The target is holo-ACP synthase.

Target sequence: MSKLYRPEPTGDRLVPVVATGIDVVAIDRIASLRDQYGEPFDERVFTDAERDYCTRRARPDEHFAARFAAKEAFRKTLPEPSPSVPLHAVGVVRHAHGPTLEVSEDGWSALATVAPTTSPDAVDTAVSLTHDRQTGVAAAHVTLLALETDRPRA

Starting binder sequence: DNVDDLDNREAIILLGVLIDPLEKAIARGEDPEKLAEIKRRAEEKRAQIEADPDADGREIFREFWAEFQEEAKSSPSMIVKAFLARR

Co-folded model of the target and the binder:
């Protein structure tokens, strides 16, 4: 394994950046917002795939809340001050091996405004979701790994 | 279930939720001058909350929502009417 050496920044090297975000939300809170604001809320916050998945669950509310938390956890991985990343631009997708986060083209466009040295091909994410009926909460944890050039920031 | 306990992040999100039908209505020419002014004020309130971590986003949203309901009540926009009717 090569050992670390850190020359002066030149803009020609990719360096890893790791960021994490966590969010916890009340299941009943998200359910109340969905009920009061209806389809406009659902369309702004959730992807079509997320709405399809969640509405098919025996208890949709906790699954919706977990997806809300995932989007907020993703936002917290971004530099501050962060742009407003549209919530439906980040979505949870279920696979046989577990959930993943997918970011739409609009979401990557918003990322480019705060991290212009980051390529979408140089970003990876991981997500973990949980919900607990006894406490009435859902939570998500997101890890973002990005490779950025070593160019000095302004 | 009551949204009276909005935190600032929720207020920001809900202002976006209100802006979306306004944009649709404006694009269709439904009362566009009035709705554009309402949209502009929603955007200003959102920016105000985003810029100030000590903002009272709950109160800002509640005041805006009450103004929106009153001003939009007489709007001929079918999109806005449908949105208000979902309460």
């Amino acid at each position: 394994m090569s050992k670390l050496y850190r020359p002066e920044p030149t803009g020609d090297r990719l360096v890893p950046v790791v960021a994490t975000g966590i969010d916890v939300v009340a299941i009943d809170r998200i359910a109340s917002l969905r009920d009061q604001y209806g389809e406009p809320f659902d369309e702004r916050v959730f992807t079509d795939a997320e709405r399809d998945y969640c509405t098919r669950r025996a208890r949709p509310d906790e699954h919706f809340a977990a997806r809300f938390a995932a989007k907020e956890a993703f936002r917290k991985t971004l530099p501050e001050p962060s742009p407003s990343v549209p919530l439906h631009a980040v979505g949870v997708v279920r696979h046989a091996h577990g959930p993943t986060l997918e970011v739409s083209e609009d979401g990557w466009s918003a990322l480019a405004t705060v991290a212009p040295t980051t390529s979408p091909d140089a970003v990876d994410t991981a997500v973990s979701l949980t919900h607990d009926r006894q406490t009435g909460v859902a939570a998500a944890h997101v890890t973002l790994l990005a490779l950025e050039t070593d160019r000095p920031r302004a | 279930d009551n949204v009276d306990d909005l935190d600032n992040r929720e207020a920001i999100i809900l202002l976006g939720v209100l802006i979306d039908p306004l944009e649709k209505a404006i694009a269709r020419g439904e009362d566009p001058e009035k709705l554009a002014e309402i949209k502009r004020r929603a955007e200003e309130k959102r920016a105000q909350i985003e810029a100030d971590p000590d903002a009272d986003g709950r109160e800002i949203f509640r005041e805006f929502w009450a103004e929106f309901q009153e001003e939009a009540k007489s709007s001929p926009s079918m999109i806005v009417k449908a949105f208000l009717a979902r309460r």

Every structure and every change in binding described here was computed rather than measured.

The first variant made two mutations, G16A and K24R, in the starting binder, which served as the template until something improved on it. The model said they greatly weakened the interface. Both sat in the binder's helix 1, where G16 had grazed the target's R44 and K24 had formed a salt bridge with the target's E43. The variant had no reliable pose, and neither mutation could be blamed alone.

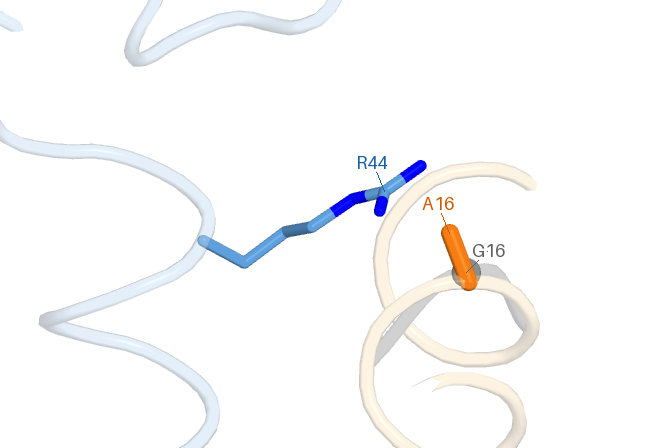
G16A beside the target's R44, with the old side chain in gray, the new one in orange and target residues in blue. Here and below, any dashes link polar atoms that lie close in one sampled model; the description keeps to bonds found in a majority of the models.

For the R9H and E10F variant, the predicted strength of binding shrank sharply. In helix 1, R9 had paired with the target's E72 while resting against the like-charged R75, and E10 had paired with the target's R29. Histidine is usually neutral and phenylalanine is uncharged, so losing both salt bridges may explain why no convincing complex emerged.

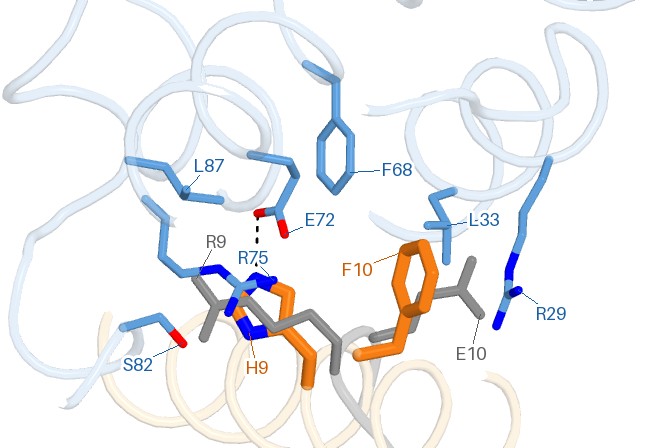
R9H and E10F near target residues including R29, E72 and R75.

Next came G16E, predicted to be a loss relative to the template. Where glycine had only brushed the target's R44, glutamate lay against it and formed a salt bridge, and the binder's R46 was no longer close to that like charge. These apparently favorable changes did not explain the result.

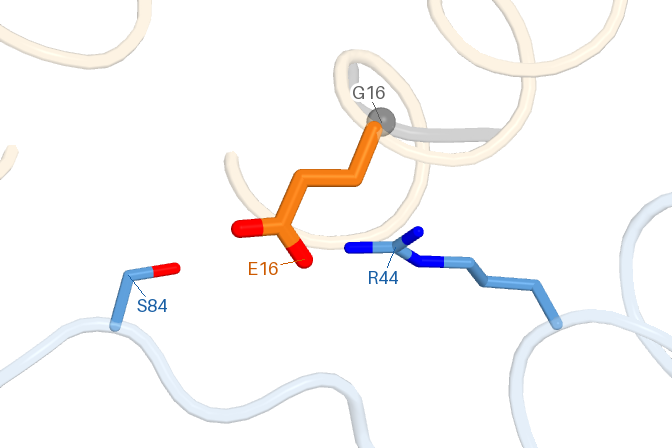
G16E with the target's R44 and S84.

The variant carrying R9W and R86H lost much of its predicted affinity. Tryptophan could not reproduce the R9 salt bridge to the target's E72, and the loop residue R86 had rested on the target's G38 and P40. The model could not place this binder with confidence, leaving the share of each mutation unknown.

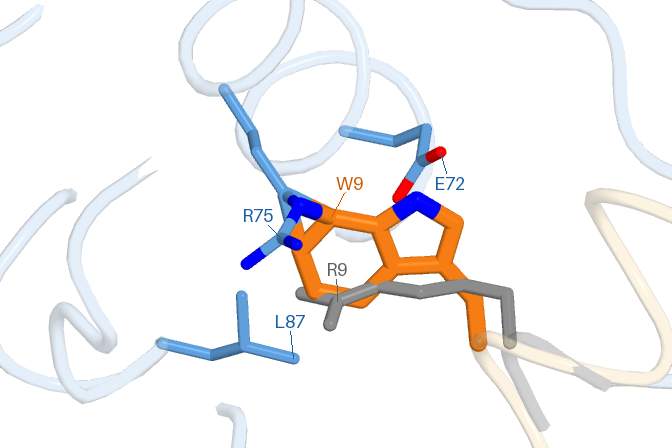
R9W with the target's E72, R75 and L87.

The D20V variant looked like a better binder than the template in the model. In helix 1, D20 had formed a salt bridge with the target's R44. Valine instead packed against R44 and P40, and the binder's neighboring P21 also came to rest on P40. Nonpolar contact with the proline ring and the arginine's carbon chain was probably worth more here than a charge pair competing with water. This variant became the template.

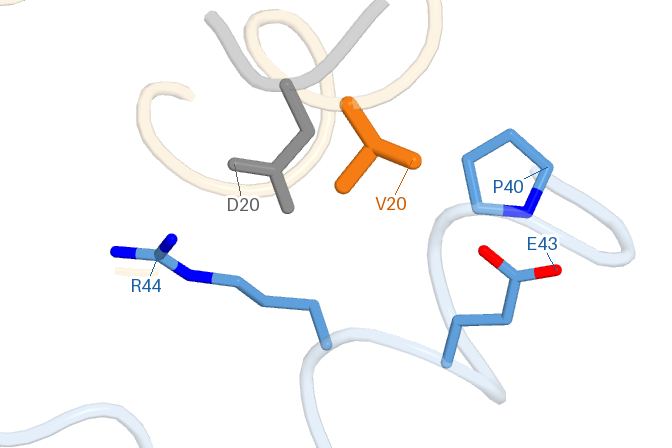
D20V with the target's P40, E43 and R44.

After E10V, the binder likely bound far more loosely. The salt bridge to the target's R29 disappeared, and the binder adopted a different pose, with valine against the target's L33, Y37, F41 and F68. Those hydrophobic contacts did not compensate, suggesting that the glutamate helped hold helix 1 in register.

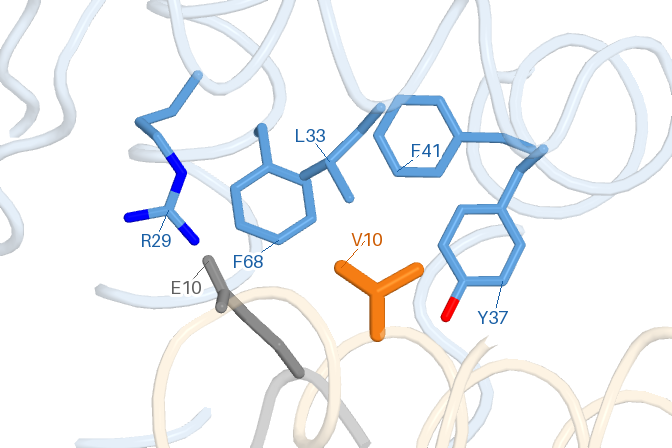
E10V with the target's R29, L33, Y37, F41 and F68.

Given E10P and E50L together, the model reported a much weaker interface and no dependable pose. E50, in helix 2, had only skimmed the target's S84. Proline at position 10 could not pair with the target's R29 and tends to disrupt helices, making it the likelier culprit, although it was not tested alone.

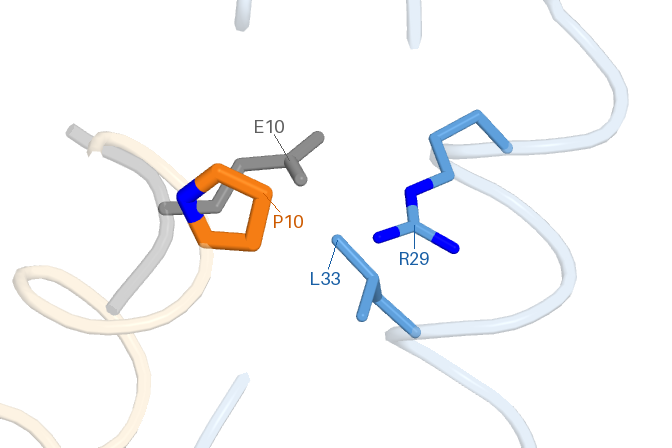
E10P, overlaid on the template's pose, with the target's R29 and L33.

For the F61L variant, computed binding strength fell steeply. F61, in helix 3, had packed against the target's Y37, whereas the leucine variant had no trustworthy pose. Leucine is also hydrophobic, so the size and flat face of the ring probably mattered, either for meeting the tyrosine or for supporting the binder's fold.

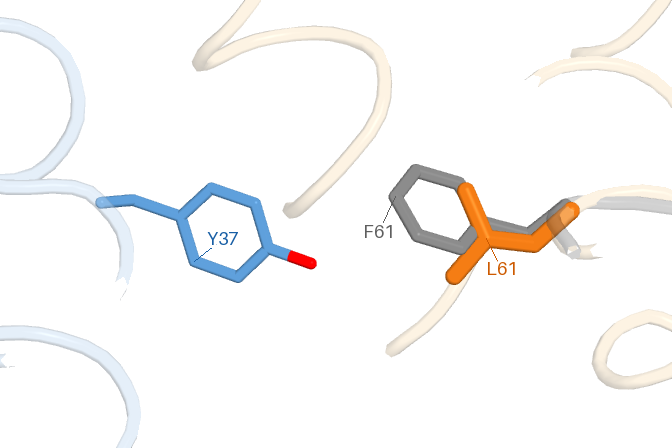
F61L, overlaid on the template's pose, with the target's Y37.

N2D and W65M were examined together, and the predicted result was a gain over the template. N2, in the N-terminal loop, had made a backbone hydrogen bond to the target's R29 and lain against R29 and S32. Aspartate only grazed those two and Q36. Position 65, in helix 3, had no lasting target contact before or after. An acid near R29 could be favorable, but the contacts did not explain the gain or assign it to either mutation. Both were carried forward.

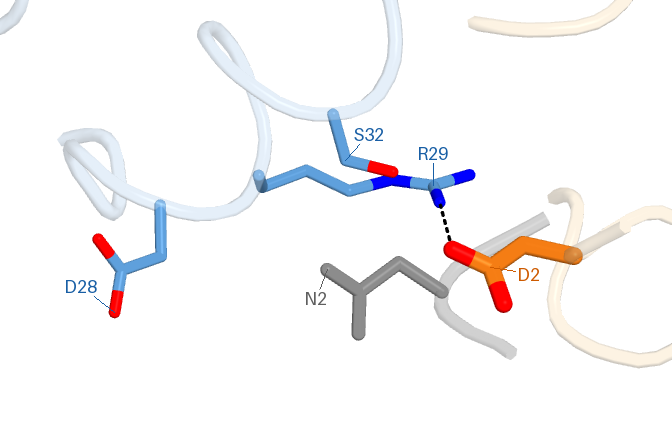
N2D with the target's D28, R29 and S32.

The I19Q variant gained predicted affinity and became the template. Neither side chain at this helix 1 position touched the target consistently. Elsewhere, the binder's D2 gained a backbone hydrogen bond to the target's R29 and a hydrogen bond to S32, and the binder's R46 was no longer near the target's R44. Any benefit was presumably indirect.

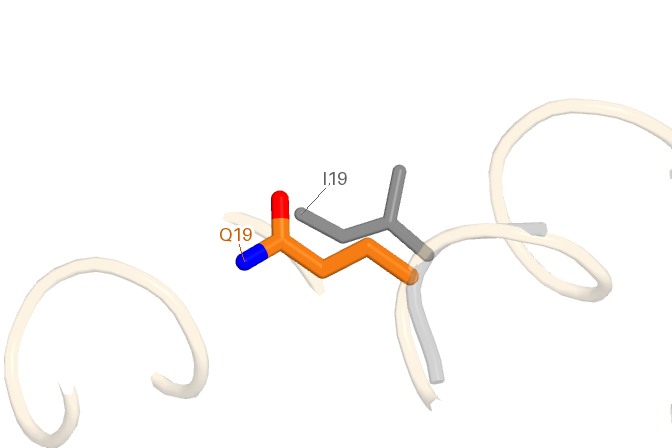
I19Q, with no target residue close enough to be drawn.

The D4E variant looked like neither a better nor a worse binder in the model, and it was not retained. This loop position stayed out of regular contact with the target. The binder's D2 lost its hydrogen bonds to the target's R29 and S32, along with a salt bridge it made to R29 in the template, so these links appeared dispensable.

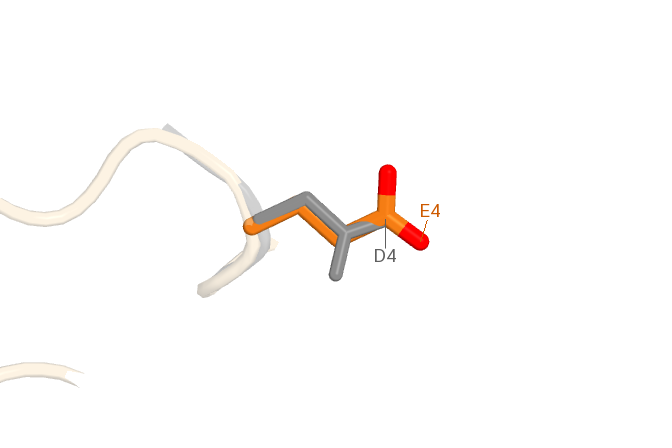
D4E, with no target residue near enough to show.

After F83N, the binder likely bound much more loosely. In helix 4, F83 had packed against the target's Y37 and P40, but the small, polar asparagine scarcely reached Y37. The pose shifted, the binder's L14 left the target's L33, and the binder's R86 lost a hydrogen bond to the backbone of the target's D35. The ring seemed to brace the wider interface.

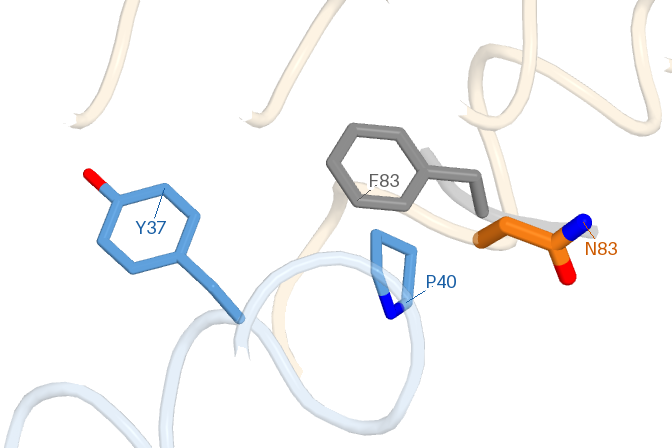
F83N with the target's Y37 and P40.

The model said R9K weakened the interface. Lysine still touched the target's E72, but without arginine's salt bridge or its contact with R75. The binder's D2 also lost its salt bridge to the target's R29 and its hydrogen bond to S32. Positive charge alone was apparently insufficient at position 9, perhaps because arginine's longer reach and broad, flat tip suited the site.

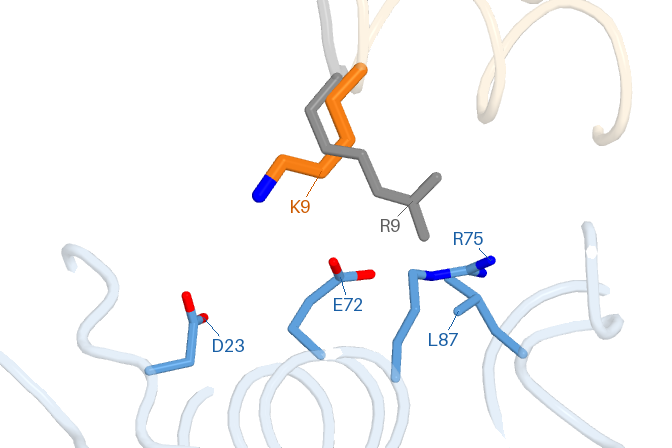
R9K with the target's D23, E72, R75 and L87.

For the E10K and P21V variant, predicted binding strength dropped heavily, and no credible pose remained. Lysine put a positive charge where glutamate had paired with the target's R29, while valine replaced a helix 1 proline that had rested on the target's P40. Losing the acid fitted the earlier results at position 10, but the effect of P21V could not be separated.

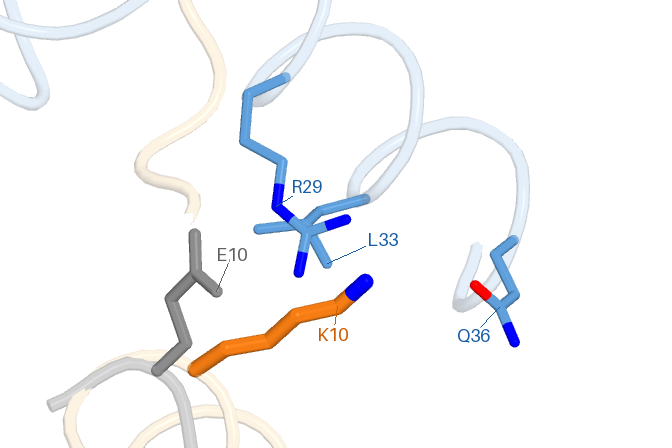
E10K, overlaid on the template's pose, with the target's R29, L33 and Q36.

When R9K was combined with R86K, the computed result was a loss relative to the template. K9 again touched the target's E72 without a salt bridge, and the binder's D2 lost its bonds to the target's R29 and S32. R86 had hydrogen-bonded to the target's D35 backbone and lain against G38, whereas K86 made no persistent contact. Since R9K alone gave a similar outcome, no clear extra cost could be assigned to R86K.

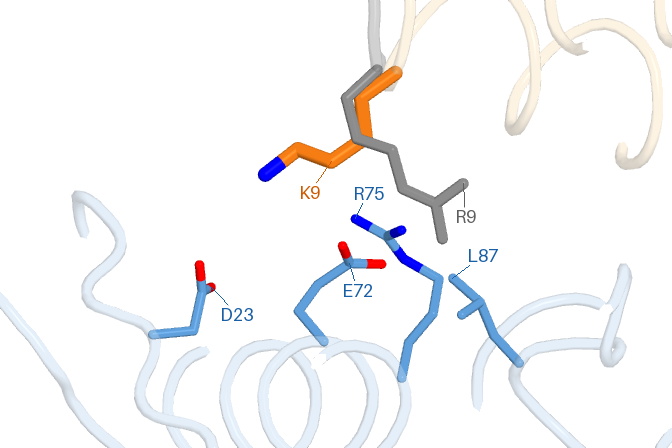
R9K in the double variant, with the target's D23, E72, R75 and L87.

The variant with E23V and R46K lost a great deal of predicted affinity and had no well-defined pose. E23, in helix 1, had only brushed the target's R44, and R46, in helix 2, had only brushed the target's S84. Such faint contacts did not account for so large a change.

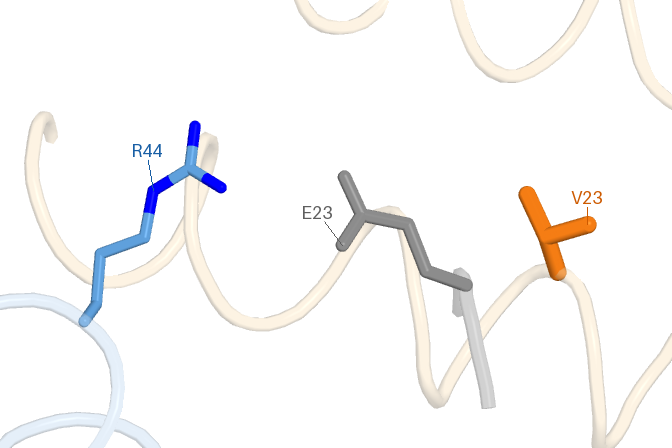
E23V, overlaid on the template's pose, with the target's R44.

The E50M variant looked about as good a binder as the template in the model, and it was not kept. In helix 2, glutamate had skimmed the target's S82 and S84, and methionine settled against S84. Meanwhile, the binder's R46 came near the like-charged target R44, and the binder's D2 lost its salt bridge to the target's R29. These changes either canceled or mattered little.

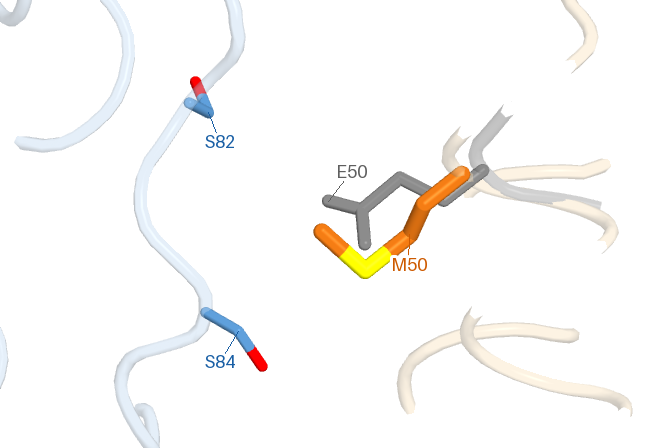
E50M with the target's S82 and S84.

The best design overall carried N2D, I19Q, D20V and W65M. It had a confidently modeled interface and was predicted to bind far better than the starting binder.

Final binder sequence: DDVDDLDNREAIILLGVLQVPLEKAIARGEDPEKLAEIKRRAEEKRAQIEADPDADGREIFREFMAEFQEEAKSSPSMIVKAFLARR

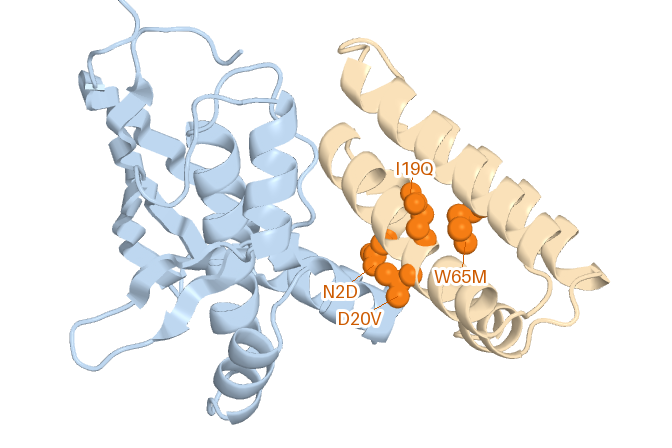
The final complex, with the target in pale blue, the binder in pale orange and side chains that differ from the start as orange spheres.

For this target, the predictions favored a nonpolar face on the binder's helix 1, flanked by charge pairs. The binder's I13 met the target's F68 and L87, L14 met L33, Y37 and F41, and V17 met P40, F41 and R44, although none of these three positions was mutated. Valine was preferred to aspartate at binder position 20, next to P21 on the target's P40. Phenylalanines were favored at binder positions 61 and 83, both against the target's Y37.

Among the charges, the predictions favored arginine at binder position 9 for the target's E72 and glutamate at position 10 for the target's R29. The binder's K24 and R86 added polar contacts with the target's E43 and D35 backbone, but their individual worth was not established. Position 16 fared best as glycine, whose backbone hydrogen-bonded to the target's R44 in the final design, while positions 4 and 50 tolerated the mutations tried alone there. The predictions argued against replacing R9 or E10, shrinking either aromatic side chain, or assuming that a salt bridge to the target's R44 would help.